A binder for the DUF2188 domain-containing protein from Actinomycetota faces a chemically mixed site, where acidic and basic side chains lie among aliphatic and aromatic ones. Burying nonpolar surface is favorable, but polar groups stripped of water need new partners, and one binder must meet both demands.

Target sequence: MSDTNTAKVAPRAHIRITYTGPVYPHWEIVGTYGEPELIEEFARRAYMRLMYVSLKDSQCRRNRERIKVDAENEGISLEWSPEEVERQPTA

Starting nanobody: QVQLVESGGGLVQTGGSLRLSCAASGRTSSIIMSGWFRQAPGKEREFVSSIDWRSGSTFYANSVKGRFTISRDNAKNTVYLQMNSLKAEDTAVYYCAAFAPLPGGSGDYRFTAYWGQGTQVTVSS

All structures and outcomes here are computed, and no experiment has confirmed them. Numbering is sequential along each chain, without an antibody numbering scheme. Mutations are always in the nanobody, and each step is compared with the parent sequence, the best design so far. The starting nanobody cannot be placed reliably on the target.

## Step 1: Larger and less polar side chains

With D52->Y + R54->I in CDR2 and F99->W + G107->Y in CDR3, predicted affinity decreases. The mutations trade charges for hydrophobic surface and add aromatic bulk. Neither design has a dependable pose, so contacts cannot explain the loss.

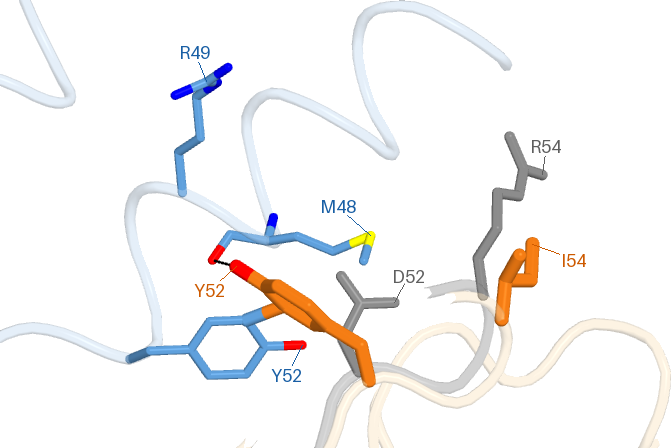
D52->Y + R54->I near target M48, R49 and Y52, with the old binder overlaid on the new pose; old side chains are gray, new ones orange and target residues blue. Each close-up shows one of several predicted models, with close polar atoms joined by dashes; only those that persist from model to model count as bonds in the text.

## Step 2: Arginines in CDR2

S50->R + D52->R is predicted to be harmful. It places long cationic side chains close together and reverses the charge at position 52. The binding mode remains uncertain, and the starting sequence stays the parent.

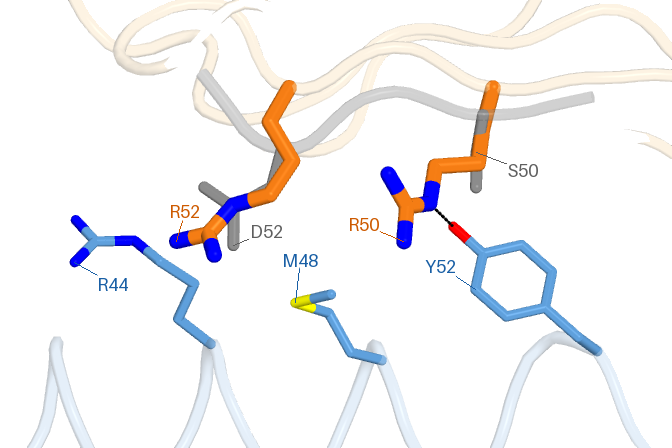
D52->R + S50->R beside target R44, M48 and Y52.

## Step 3: The aromatic pair in CDR3

Predicted affinity decreases with Y109->I + F111->R. One ring becomes a branched aliphatic group and the other a charged chain. Without a trustworthy complex, the cause stays open, and neither mutation is kept.

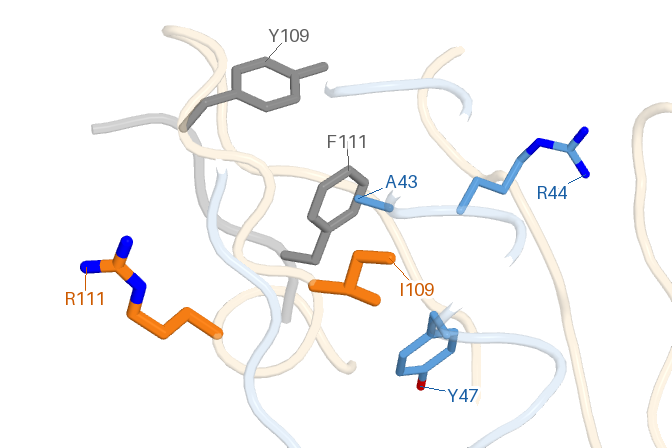
F111->R + Y109->I with target A43, R44 and Y47, the old binder overlaid on the new pose.

## Step 4: Positions 32 and 52

I32->L + D52->S leaves predicted affinity about the same. The first mutation moves a branch point in a CDR1 side chain, and the second removes a CDR2 charge. No reliable pose emerges, and the parent is unchanged.

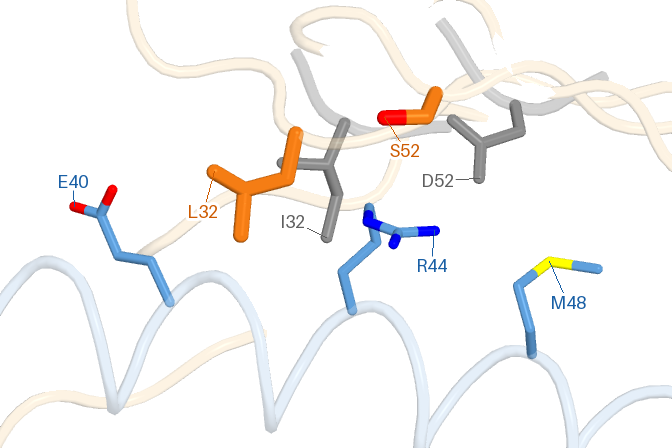
I32->L + D52->S near target E40, R44 and M48.

## Step 5: Positions 32 and 109

With I32->L + Y109->R, predicted affinity increases, and a credible pose appears. Nanobody L32 rests against E40 and R44 on the target helix. R109 touches target P36 and forms a backbone hydrogen bond with G31 in the target strand.

I32->L brought no gain in the previous step, which hints at a role for position 109, although neither mutation is tested alone. Both enter the parent sequence.

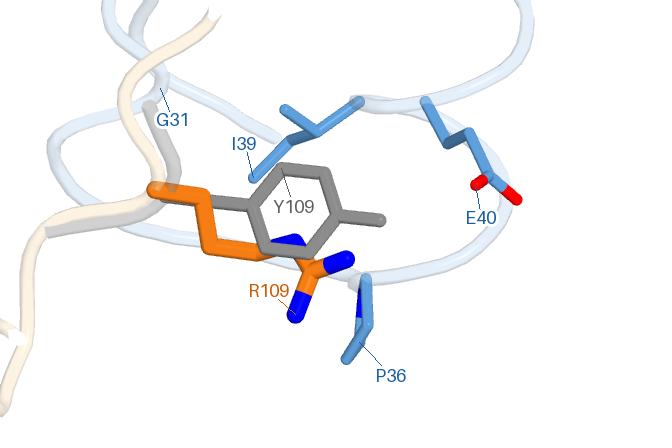
Y109->R among target G31, P36, I39 and E40.

## Step 6: Glycine and tyrosine in CDR3

R109->G + F111->Y is predicted to be very harmful. In the parent, both positions pair with the target strand through their backbones, and the F111 ring lies against target I39, E40 and A43. The variant has no reliable pose. Glycine may loosen this segment, or the added hydroxyl may fit poorly against the helix.

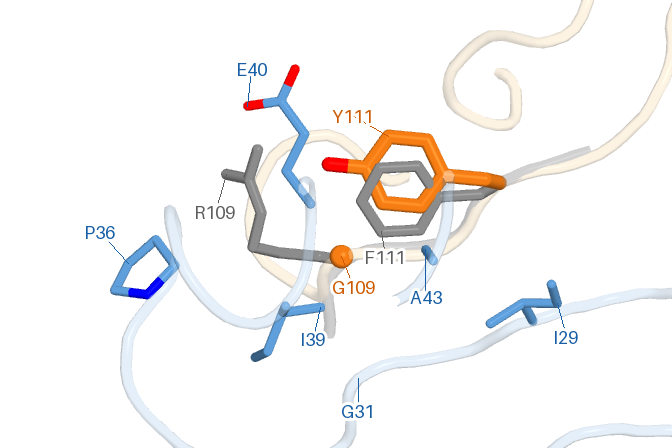
F111->Y + R109->G with target I29, G31, P36, I39, E40 and A43.

## Step 7: Position 102

L102->V is predicted to be harmless, though it brings no gain and is not adopted. Neither side chain at this CDR3 position keeps a steady contact with the target, which probably explains why shortening it matters so little.

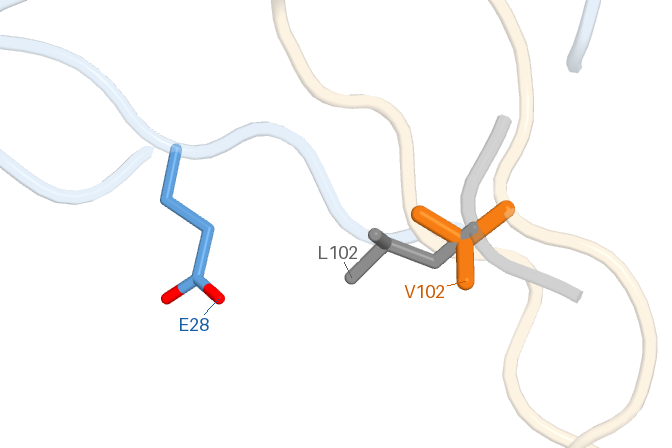
L102->V shown with target E28.

## Step 8: Mutations in all three loops

Predicted affinity decreases with L32->F + D52->P + F59->L + F111->Y. In the parent, D52 forms a salt bridge with target R44, which L32 also touches, while F59 leans on target M48. The pose becomes uncertain and no single cause can be assigned, though F111->Y again accompanies a loss.

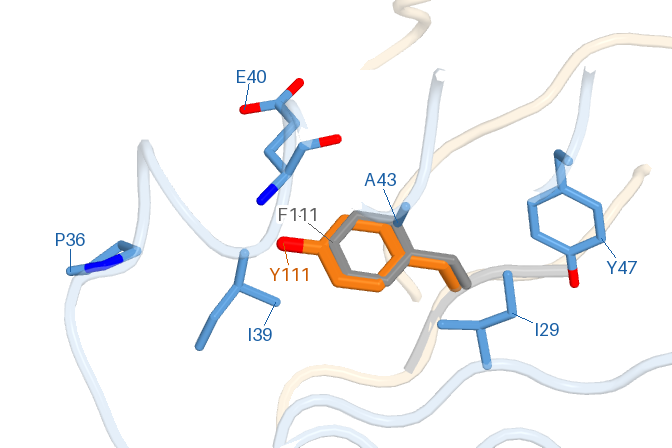
F111->Y surrounded by target I29, P36, I39, E40, A43 and Y47.

## Step 9: Aspartate at position 113

A113->D increases predicted affinity greatly. The alanine, near the end of CDR3, only touches target Y47. Aspartate hydrogen bonds to that tyrosine and to the backbone of target W27, and also lies against target H26.

Other contacts appear as well: nanobody T112 bonds to the target W27 backbone, F99 meets target I29, and M33 meets target R44. The likely explanation is that a polar anchor secures the end of the strand pairing and helps seat the loops. D113 joins the parent sequence.

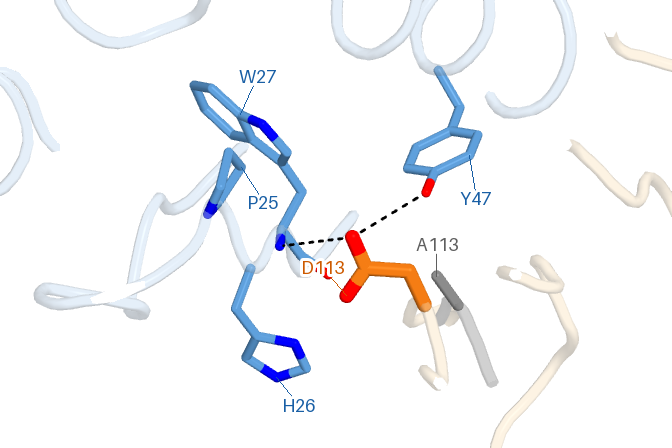
A113->D beside target P25, H26, W27 and Y47.

## Step 10: Positions 59, 101, 102 and 109

F59->P + P101->R + L102->V + R109->V is predicted to be helpful. V109 gives up the salt bridge that arginine now makes with target E40, keeps the backbone bond to G31, and nestles against target P36 and I39. Valine suits both a strand and nonpolar neighbors.

Nanobody P59 only grazes target M48, and positions 101 and 102 have no lasting contacts. Elsewhere, D113 gains a backbone bond with target W27. Credit cannot be divided among the four mutations, and all are carried forward.

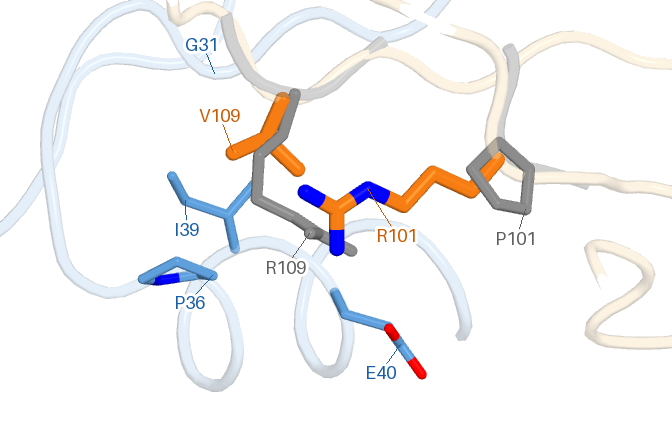
R109->V + P101->R with target G31, P36, I39 and E40.

## Step 11: Positions 33, 52, 111 and 113

Predicted affinity falls sharply with M33->K + D52->G + F111->R + D113->N, and the pose is no longer dependable. The parent's M33 lies along target R44, Y47 and M48, while F111 sits between strand and helix. Putting charges in these largely nonpolar places is plausibly costly, and glycine also removes the acid that pairs with target R44.

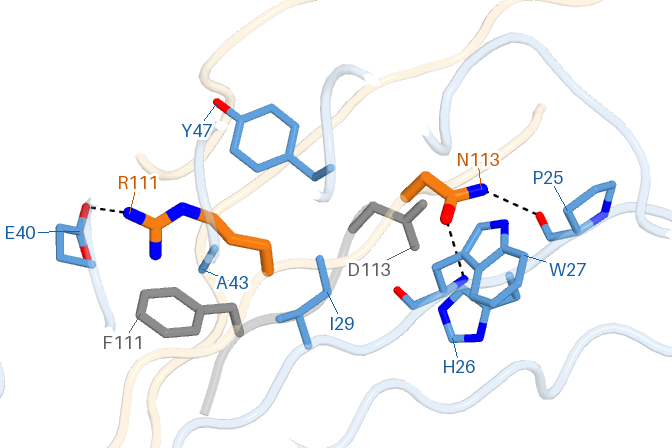
F111->R + D113->N near target P25, H26, W27, I29, E40, A43 and Y47.

## Step 12: Glutamine at position 113

D113->Q makes little difference to predicted affinity. Glutamine keeps the hydrogen bond to target Y47 and bonds with target P25 and H26 in place of W27. This suggests that the position needs hydrogen bonding more than negative charge. The parent retains D113.

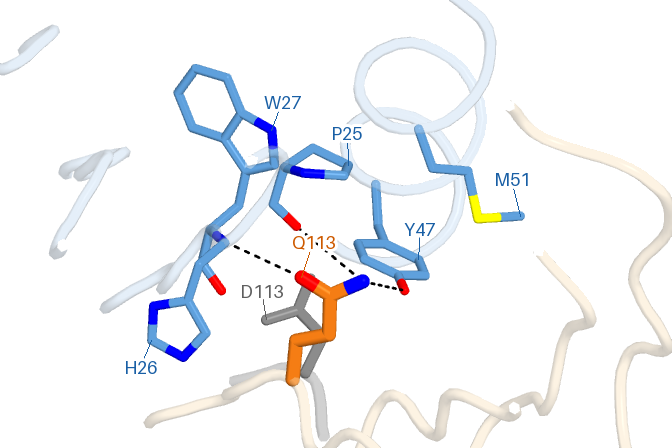
D113->Q with target P25, H26, W27, Y47 and M51.

## Step 13: Positions 52 and 99

D52->H + F99->L is predicted to be strongly harmful. Histidine still touches target R44 but loses the salt bridge, and nanobody L32 and R54 stop packing against that arginine. F99 spans target I29, A43 and Y47, whereas the smaller leucine reaches only Y47. Either the lost ion pair or the poorer filling could be responsible.

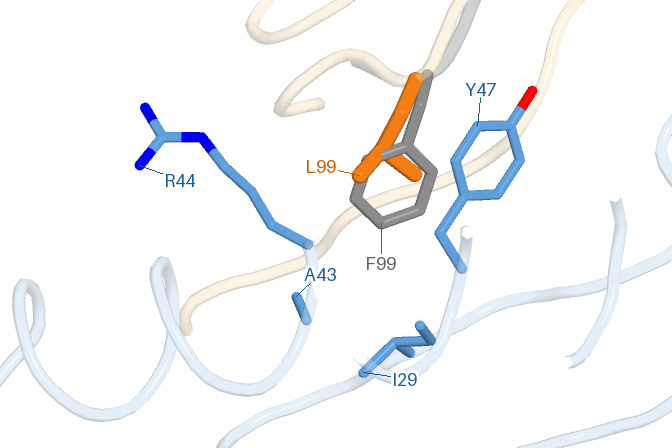
F99->L facing target I29, A43, R44 and Y47.

## Step 14: The acids of CDR3

With D108->E + D113->N, predicted affinity holds roughly steady. Glutamate lies against target V30, as aspartate does. Asparagine lacks the hydrogen bond to target Y47 but bonds to the backbone of target P25 and W27, so a neutral amide again appears adequate. The parent stays as it is.

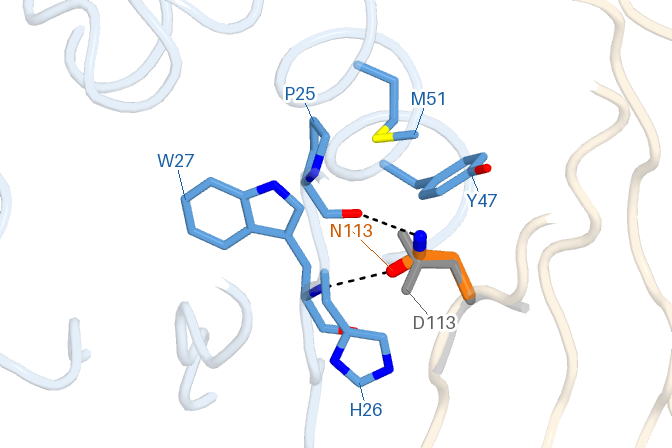
D113->N beside target P25, H26, W27, Y47 and M51.

## Step 15: Positions 32, 109, 112 and 113

L32->I + V109->R + T112->N + D113->A causes a large decrease in predicted affinity. Nanobody I32 loses touch with target R44, while R109 keeps the contacts that valine makes. N112 drops the bond to the target W27 backbone, and A113 packs against target P25, Y47 and M51 without hydrogen bonding. Given step 9, losing the polar anchor probably contributes.

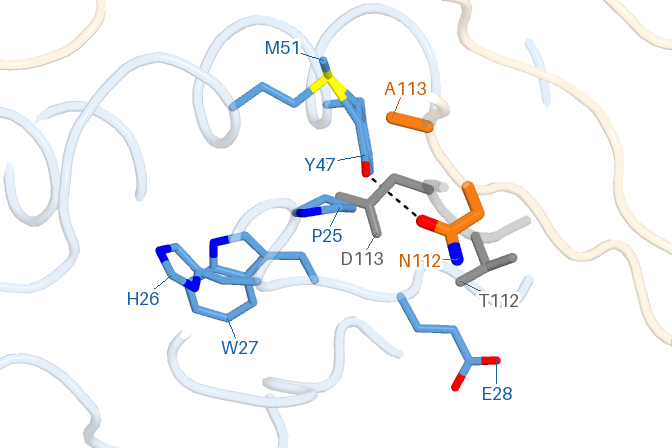
D113->A + T112->N with target P25, H26, W27, E28, Y47 and M51.

## Step 16: Positions 52, 54, 59 and 110

D52->S + R54->M + P59->R + R110->S is predicted to be harmful. Salt bridges disappear between nanobody D52 and target R44, R54 and target E41, and R110 and target E28. The new R59 reaches target M48 and Y52, but this apparently does not compensate. Charge pairing seems useful here, although no single pair is isolated.

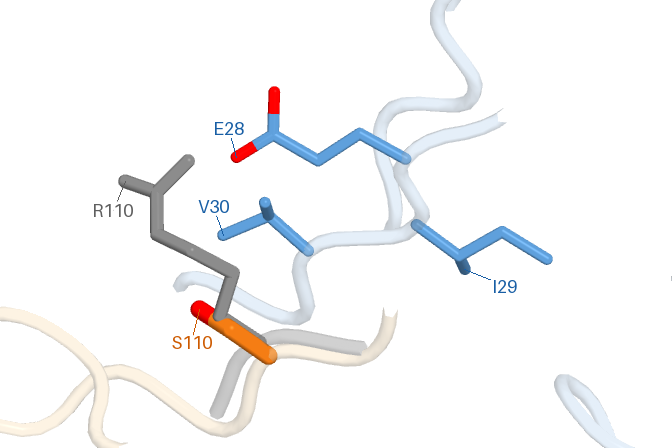
R110->S next to target E28, I29 and V30.

## Step 17: Positions 52 and 113

Predicted affinity decreases steeply with D52->S + D113->R. Serine only brushes target R44, leaving no salt bridge. Arginine lies against target P25 and Y47 but makes none of the aspartate's hydrogen bonds. Its long, donor-only side chain may be a poor match, though the change at 52 could share the cost.

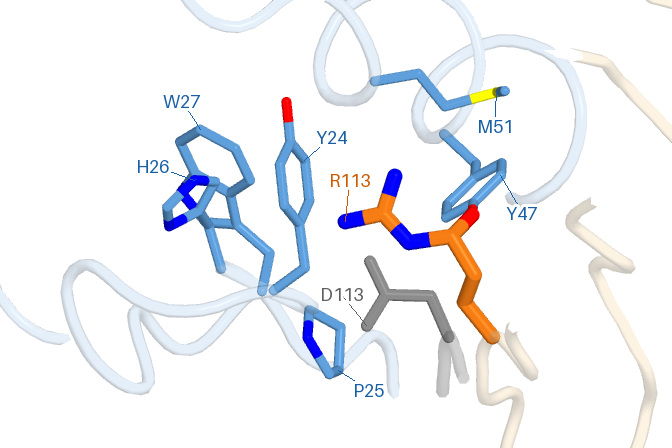
D113->R among target Y24, P25, H26, W27, Y47 and M51.

## Step 18: Positions 112 and 113

T112->I + D113->E is predicted to be harmless but no better. Isoleucine exchanges the hydrogen bond to target W27 for packing against target E28. Glutamate bonds to target Y47 and the backbone of H26 and W27, which may make the threonine hydroxyl dispensable. The parent is retained.

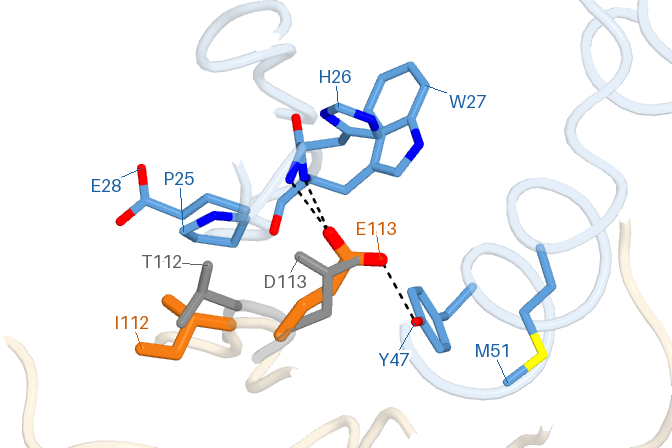
D113->E + T112->I with target P25, H26, W27, E28, Y47 and M51.

## Step 19: Along CDR3

With A97->P + V109->I + F111->K + D113->N, predicted affinity drops greatly and no credible pose remains. N113 is tolerated in step 14, and isoleucine resembles valine. Suspicion therefore falls on lysine replacing the well-packed F111, or on proline distorting the base of the loop, even though A97 makes no steady target contact.

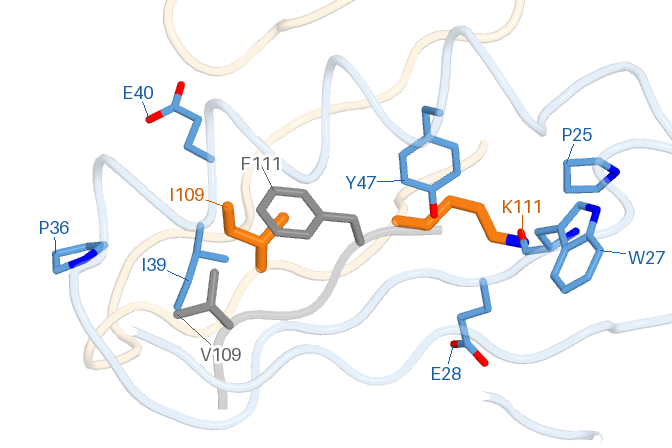
F111->K + V109->I near target P25, W27, E28, P36, I39, E40 and Y47.

## What the predictions favor

The best design comes from step 10 and carries I32->L + F59->P + P101->R + L102->V + Y109->V + A113->D. Its interface is modelled with confidence, and its predicted affinity is far above that of the start.

Final nanobody: QVQLVESGGGLVQTGGSLRLSCAASGRTSSILMSGWFRQAPGKEREFVSSIDWRSGSTPYANSVKGRFTISRDNAKNTVYLQMNSLKAEDTAVYYCAAFARVPGGSGDVRFTDYWGQGTQVTVSS

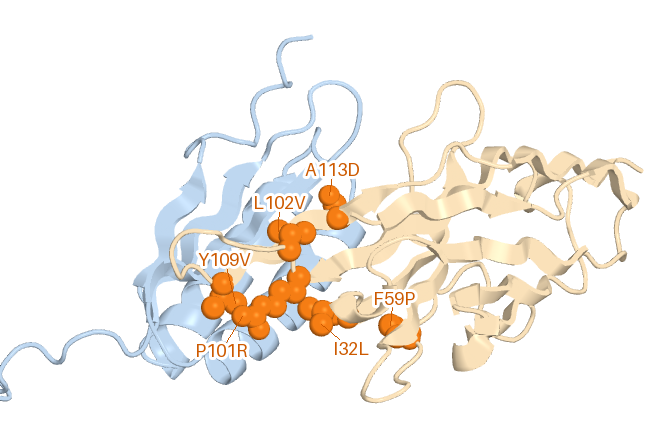
The whole final complex, with the target pale blue, the binder pale orange and side chains that differ from the start as orange spheres.

The predictions favor a CDR3 that runs along the target strand, with nanobody positions 109, 111 and 113 pairing through their backbones with target G31, I29 and W27. The clearest side-chain preference is at 113, for an acid or amide that hydrogen bonds to the backbone around target W27. Aspartate, glutamate, asparagine and glutamine all appear to serve.

Nonpolar side chains fill the space beside the strand and cover the helix. Nanobody F99 and F111 contact target I29 and A43, V109 meets target P36 and I39, and L32 and M33 flank target R44. Around them, nanobody D52, R54 and R110 pair with target R44, E41 and E28, respectively. Framework F37 and F47 add packing against target M51 and Y52, but these positions are untested.

The predictions argue against alanine or arginine at 113, tyrosine or a positive charge at 111, a smaller side chain at 99, and loss of the salt bridges. Apart from alanine at 113, these warnings come from combined mutations, so they are less certain for any single position.